The target is a DUF982 domain-containing protein from Rhizobiaceae.

Target sequence: MSTIDPKHWSKPVTFRVGPGLTFTVTNTEDAARYLLDRWSGEAGPAHKMARQACLDVLAEGLEPEEARSAFIAACEEAGMEVMPEGFHTRPQPRPKKKKGW

Starting binder sequence: PKKEEEEFIEMVEEIIKKLEKKGKKNFKKAKRFLLILIALFLTLPEKTTKKALKALKKAIKSIIA

The predicted pose of the binder on its target:
């Protein structure tokens, strides 16, 4: 045993929480923690549905992707922009530049 | 507090005792996970309490096992 299954999602969710500030959630346990501890907006119906979905998933009564979908809806309800898939995993499309060249 | 809430609290107390007896191996991870479950449970509508409690008991048994 010793393993606590956080119910990982097949695809992460990256969302914007402020100007130039993004956060990424990859599993149901972290999504639940964010909904409970870090939520800066008002908790509306989608926030409640996301909490419900997370509990059901963590209790093995729902597929992990259901909590992912509900979390996205909660982010949109709070006005947080949800980034496209692969936003964070894109190849480095350009070389990095250093200041003072 | 409702009767279902009292049953839930008793179950949580029992689990915390068992986790402390098992030592520190997975205690921090188990504690964090349980605190999340408790918070989710307490913030949900009353009509889902029995269903959520049953699901919570199942998840907690898998942590202890």
């Amino acid at each position: 045993m010793s393993t606590i299954d956080p119910k990982h999602w097949s695809k992460p969710v990256t969302f914007r929480v402020g100007p130039g500030l993004t956060f990424t959630v990859t599993n149901t346990e972290d999504a639940a923690r964010y909904l409970l501890d870090r939520w800066s907006g008002e908790a509306g119906p989608a926030h409640k549905m996301a909490r419900q979905a997370c509990l059901d998933v963590l209790a093995e009564g729902l597929e992990p992707e259901e909590a992912r979908s509900a979390f996205i809806a909660a982010c949109e309800e709070a006005g947080m922009e949800v980034m496209p898939e692969g936003f964070h995993t894109r190849p480095q499309p350009r070389p990095k530049k250093k200041k003072g060249w | 507090p409702k009767k279902e809430e009292e049953e839930f609290i008793e179950m949580v107390e029992e689990i915390i005792k068992k986790l402390e007896k098992k030592g520190k191996k997975n205690f921090k991870k188990a504690k964090r996970f349980l605190l999340i479950l408790i918070a989710l449970f307490l913030t949900l509508p009353e009509k889902t309490t029995k269903k959520a409690l049953k699901a919570l008991k199942k998840a907690i048994k898998s942590i202890i096992a």

All structures and changes in binding described here are computed predictions, and none has been checked by measurement.

The first design substitutes L to F at position 40, in the binder's second helix. This variant is predicted to bind less strongly than the starting sequence, which remains the incumbent. Binder L40 nestles among target A32, L36, R51, C54 and L55, a largely nonpolar patch, whereas with F40 the binder cannot be placed reliably. Phenylalanine is also hydrophobic, so the likely difficulty is fitting its broad, rigid ring.

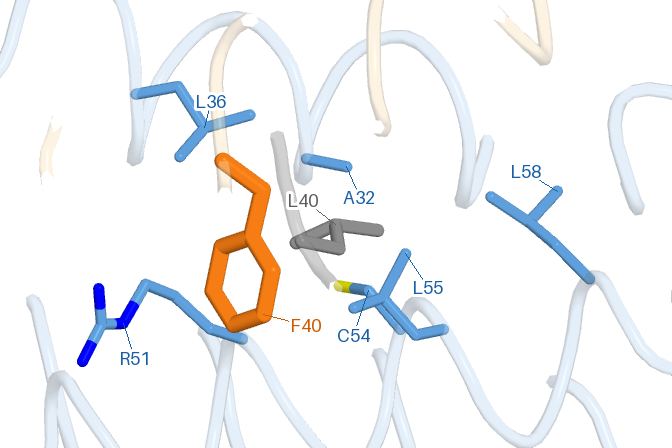
L to F at position 40, with the old side chain in gray, the new one in orange, and target A32, L36, R51, C54, L55 and L58 in blue. These views use one predicted model apiece and draw its polar contacts as dashes; a bond that most other predictions lack is treated as absent in the text.

Carrying A to R at both positions 52 and 55, in its third helix, the binder forms a predicted interaction stronger than the incumbent's. Binder A52 only grazes target L55, while R52 lies against it and forms a salt bridge with target D56. Binder position 55 shifts its contact from target A59 to G61, and binder L56 settles against target L55 and A59. Arginine's reach and charge plausibly help beside an acidic residue, although the effects of the two substitutions are not separated. Both are kept.

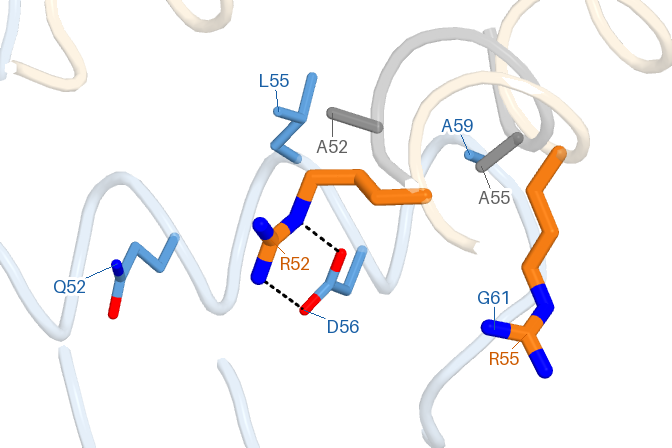
A to R at positions 52 and 55, with target Q52, L55, D56, A59 and G61.

Once L to V at position 56 and I to L at position 63 are in the third helix, affinity is expected to be about the same. The shorter V56 still meets target L55 but no longer reaches target A59, and either residue at binder position 63 rests on target I4. These modest changes in nonpolar shape seem tolerated together, but neither is adopted.

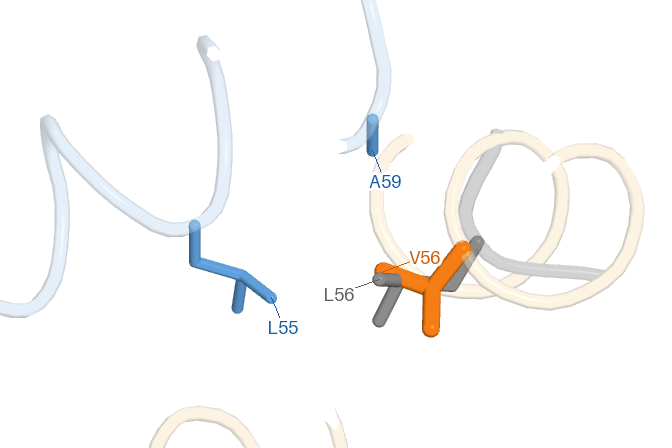
L to V at position 56, with target L55 and A59.

The variant with M in place of L at position 40 is predicted to bind far less strongly. Leucine's fit among target A32, L36, R51, C54 and L55 gives way to a complex with no dependable geometry. Methionine is nonpolar and similar in size, but unbranched and more flexible, suggesting again that this patch selects for shape. The incumbent stands.

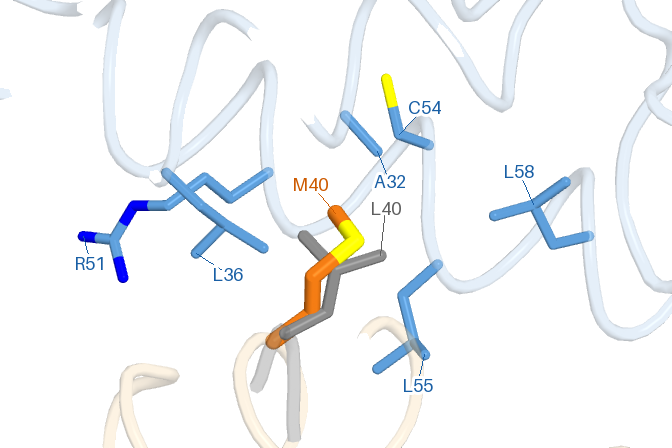
L to M at position 40, with target A32, L36, R51, C54 and L55.

The next design combines K to R at position 29, P to D at position 45 and T to Q at position 49. Its modelled interaction is stronger than the incumbent's. In the binder's second helix, K29 has no lasting partner, but R29 forms a salt bridge with target E29, lies against target I4 and hydrogen-bonds to that residue's backbone. In the binder's loop, D45 turns proline's simple contact with target K48 into a salt bridge. Position 49, in the third helix, has no steady contact before or after. The new charge pairs are the likeliest explanation, and all three substitutions go forward.

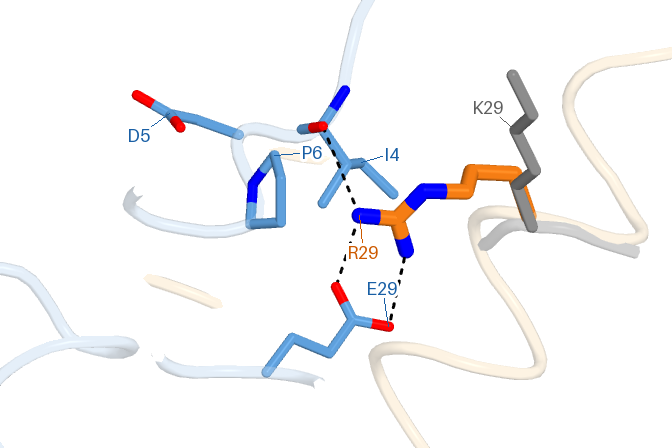
K to R at position 29, with target I4, D5, P6 and E29.

Once A to K at position 59 is in the sequence, computed affinity is higher. The alanine, in the binder's third helix, touches target A59. Lysine preserves that contact and extends to target E60, in a loop, where it adds packing and a salt bridge. A hydrocarbon stem with a positive tip appears well suited to this meeting of nonpolar and acidic surface. This design becomes the incumbent.

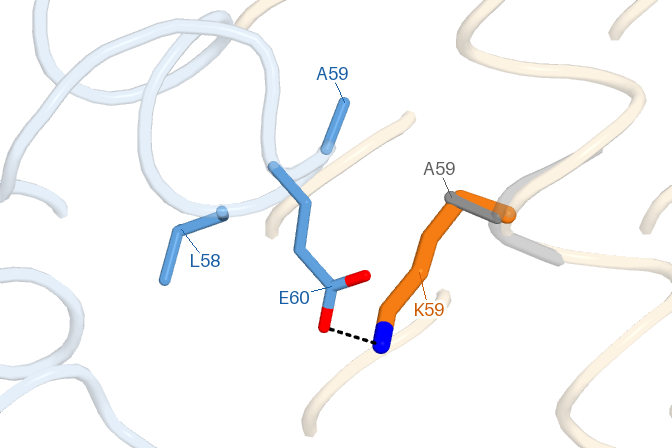
A to K at position 59, with target L58, A59 and E60.

The variant with L to K at position 37 and F to L at position 41 is expected to bind much less strongly. In the incumbent's second helix, L37 covers target L58 and F41 covers target L55, but the variant has no trustworthy bound arrangement. Pressing a charge against leucines is generally costly, and the smaller residue at position 41 may add to the loss. Both substitutions are discarded.

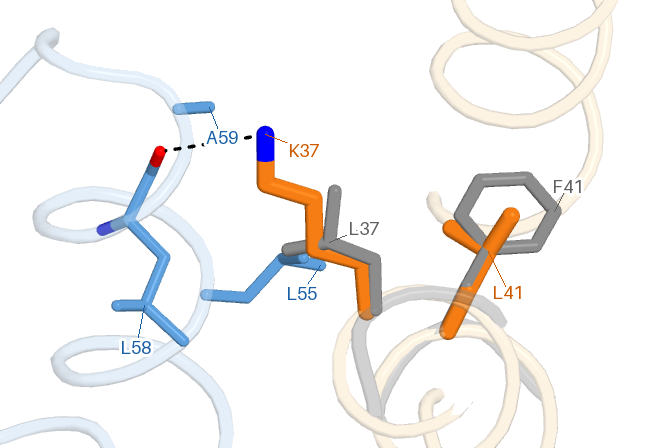
L to K at position 37 and F to L at position 41, with target L55, L58 and A59.

Carrying R to Y at position 32, L to I at position 37 and I to A at position 63, the binder forms a far weaker predicted interaction than the incumbent does. Binder Y32, in the second helix, lies against target E29 and R33 and hydrogen-bonds to the latter, but gives up arginine's salt bridge with E29. Binder I37 touches target L55 as well as L58, while A63 leaves target I4 and merely brushes T3. Binder I36, F41 and R55 also lose their contacts with target R33, L55 and A59, respectively. The scattered losses seem to outweigh the gains, and nothing is retained.

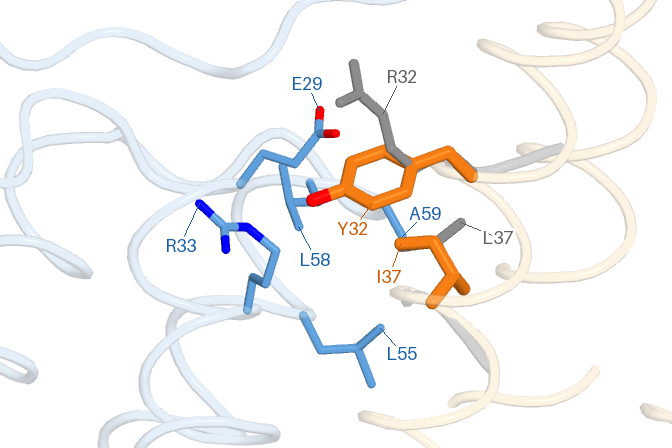
R to Y at position 32 and L to I at position 37, with target E29, R33, L55, L58 and A59.

With R to K at position 29 and F to H at position 33 in the second helix, predicted affinity is lower. Binder K29 loses the salt bridge with target E29 and scarcely reaches target I4. Binder H33 keeps phenylalanine's contact with I4 and hydrogen-bonds to E29, but lets go of target L58. Elsewhere, binder R32 pairs with target D30, and binder L56 parts from target A59. The new polar contacts apparently do not repay what is lost, and the incumbent stays.

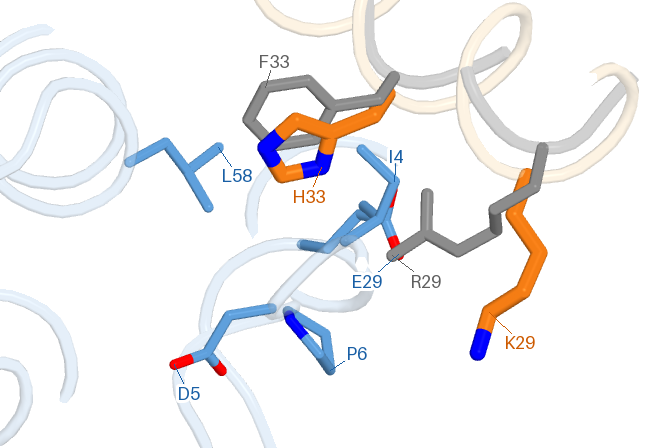
R to K at position 29 and F to H at position 33, with target I4, E29 and L58.

The variant pairing R to K at position 29 with F to L at position 41 is predicted to bind less strongly. Binder L41 still meets target L55 and K29 still meets target I4, but the salt bridge with target E29 is again absent. This suggests that arginine's longer reach and forked tip matter beyond charge alone, although a cost from L41 cannot be excluded. Neither substitution is kept.

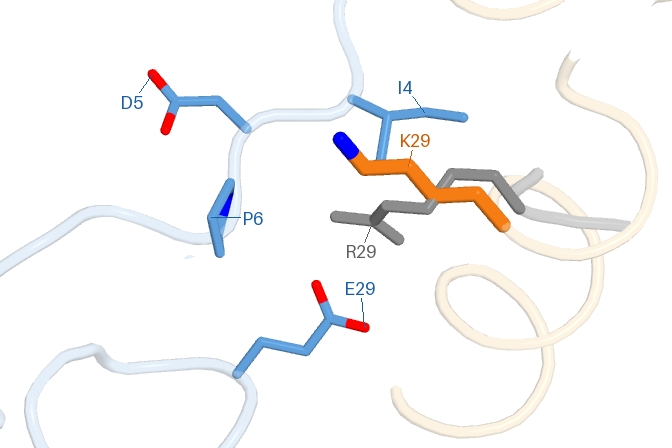
R to K at position 29, with target I4, D5, P6 and E29.

Carrying R to G at position 52, the binder forms a modelled interaction weaker than the incumbent's. Binder R52 lies along target Q52 and D56 and forms a salt bridge with D56. Glycine has no persistent contact, and binder L56 also loses touch with target A59. The missing side chain is a plausible cause, perhaps compounded by glycine's tendency to loosen a helix. R52 is retained.

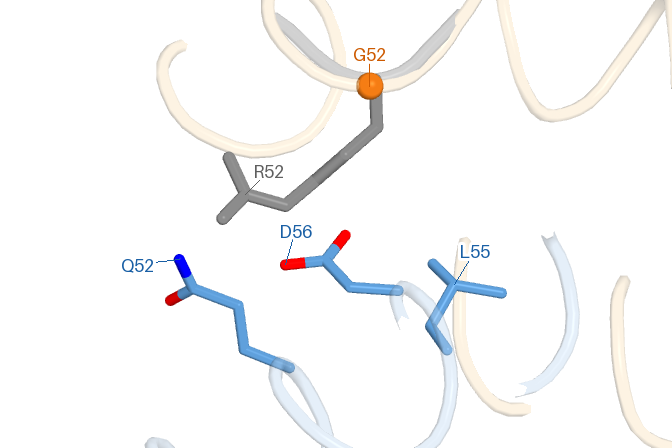
R to G at position 52, with target Q52, L55 and D56.

Once L to P at position 40, K to Q at position 59 and S to N at position 62 are in the sequence, affinity is expected to be far lower. The binder finds no convincing placement, so only the old contacts offer clues. Proline removes leucine from the nonpolar patch and may distort the second helix, while neutral glutamine cannot keep the salt bridge with target E60. Binder S62 has no regular partner to lose. The design is set aside.

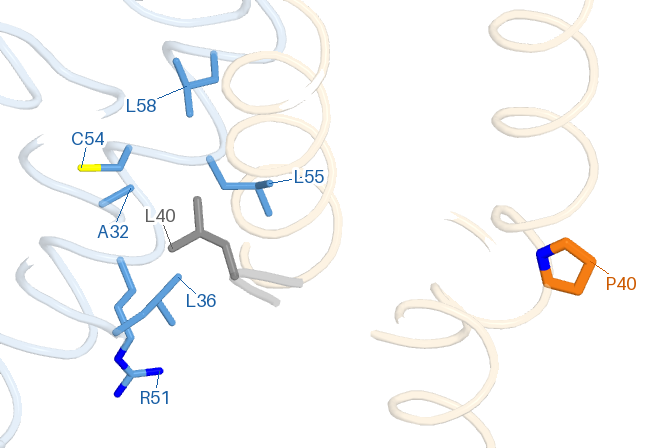
L to P at position 40, with the variant laid onto the incumbent's pose beside target A32, L36, R51, C54 and L55.

The variant with D to T at position 45 is predicted to bind far less strongly. Binder D45 forms a salt bridge from the loop to target K48, whereas threonine makes no sustained contact, and binder T48 also comes away from target Q52. Since this is the only substitution, aspartate evidently matters here, perhaps because its charge pair holds the loop and the start of the third helix in place. D45 stays.

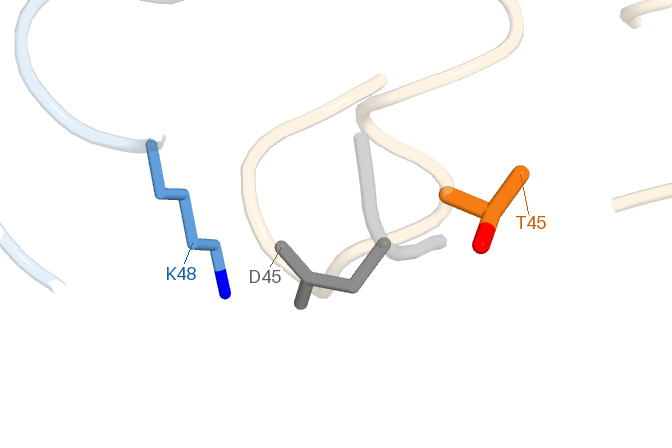
D to T at position 45, with target K48.

Carrying A to G at position 30, L to F at position 40 and L to I at position 44, the binder forms a much weaker computed interaction than the incumbent does. Beforehand, binder A30 skims target I4, L40 occupies the nonpolar patch, and L44 in the loop rests on target Q52. Afterward, the geometry is too uncertain to read. F40 is already unfavorable alone, and the other substitutions may deepen the loss. The incumbent is unchanged.

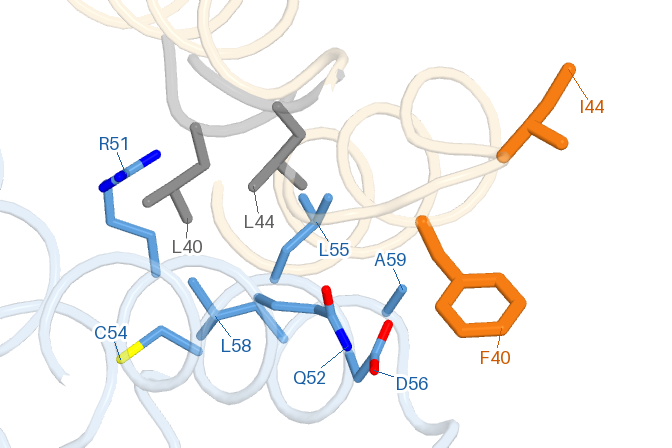
L to F at position 40 and L to I at position 44, with the variant laid onto the incumbent's pose beside target R51, Q52, C54, L55 and L58.

With R to M at position 29 and L to N at position 40, predicted affinity is far lower. No reliable complex emerges. Methionine cannot reproduce arginine's salt bridge with target E29, and asparagine brings a polar amide to the patch around target L36 and L55. Either could contribute, and both are dropped.

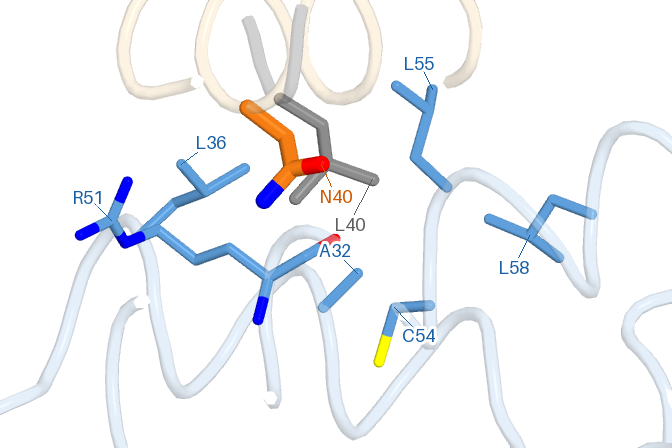
L to N at position 40, with the variant laid onto the incumbent's pose beside target A32, L36, R51, C54 and L55.

The variant with R to K at position 32 and R to Q at position 52 is expected to bind less strongly. Binder K32 loses the salt bridge with target E29 yet remains near the like charge of target R33. Binder Q52 lies against target L55 and offers target D56 a hydrogen bond in place of a salt bridge. Poorer charge pairing is a reasonable explanation, and the incumbent keeps both arginines.

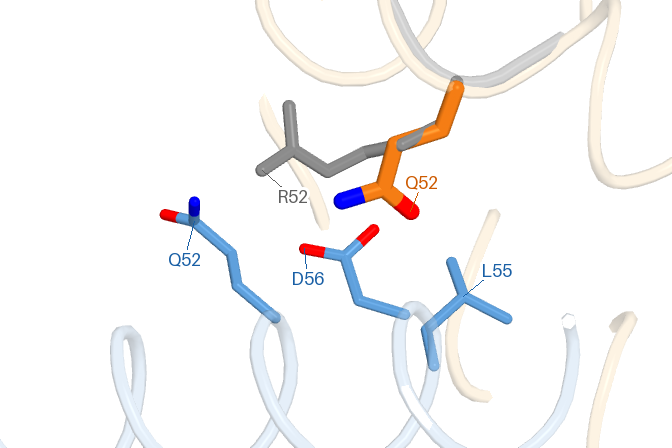
R to Q at position 52, with target Q52, L55 and D56.

Carrying I to L at both positions 36 and 63, the binder forms a predicted interaction stronger than the incumbent's. In the second helix, binder L36 keeps isoleucine's contacts with target E29 and R33 and also reaches target A32, while binder L63 stays on target I4. Binder R32 gains a backbone hydrogen bond with target R33. Against this, binder R29 approaches the like charge of R33, binder A39 leaves target L36, and binder L40 leaves target C54. These mixed changes do not fully explain the gain, though leucine's shape and greater preference for helices may help. Both substitutions are kept.

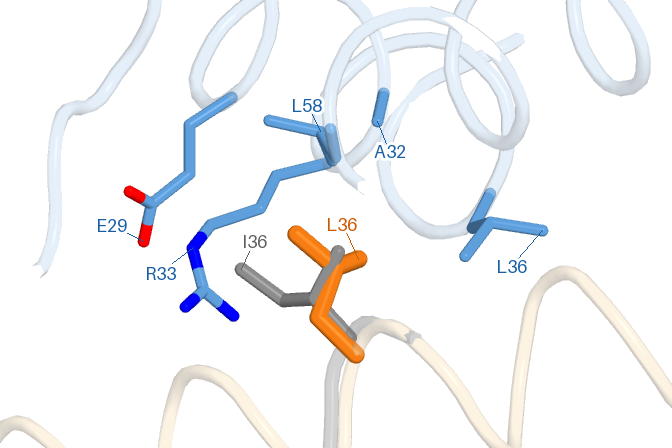
I to L at position 36, with target E29, A32, R33, L36 and L58.

The design with L36 and L63 is the best overall, with predicted binding far stronger than that of the start and a confidently modelled interface. It also carries R29, D45, Q49, R52, R55 and K59 from earlier incumbents.

Final binder sequence: PKKEEEEFIEMVEEIIKKLEKKGKKNFKRAKRFLLLLIALFLTLDEKTQKKRLKRLKKKIKSLIA

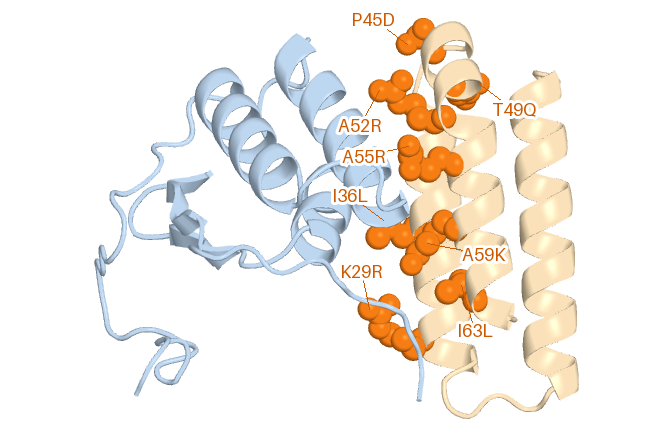
The whole final complex, with the target in pale blue, the binder in pale orange and the side chains that differ from the start as orange spheres.

Against this target, the predictions favor a closely fitted nonpolar center bordered by complementary charges. At the center, binder L40 sits among target A32, L36, R51 and L55, and every design that replaces it, whether with F, M, P or N, fares worse. Binder F33, L37, F41 and L56 extend the nonpolar cover over target L55 and L58. Leucine at binder position 36 reaches target A32, and either leucine or isoleucine at position 63 meets target I4.

Around that center, the predictions favor aspartate at binder position 45 opposite target K48, and long, positive side chains opposite the target's acids: binder R29 at target E29, binder R52 at target D56 and binder K59 at target E60. Single substitutions support the choices at positions 45, 52 and 59, while the case for R29 rests on combined changes. The changes to avoid are reshaping position 40, bringing polar or charged groups onto the target's leucines, putting glycine or proline into the contacting helices, and trading these salt bridges for neutral side chains.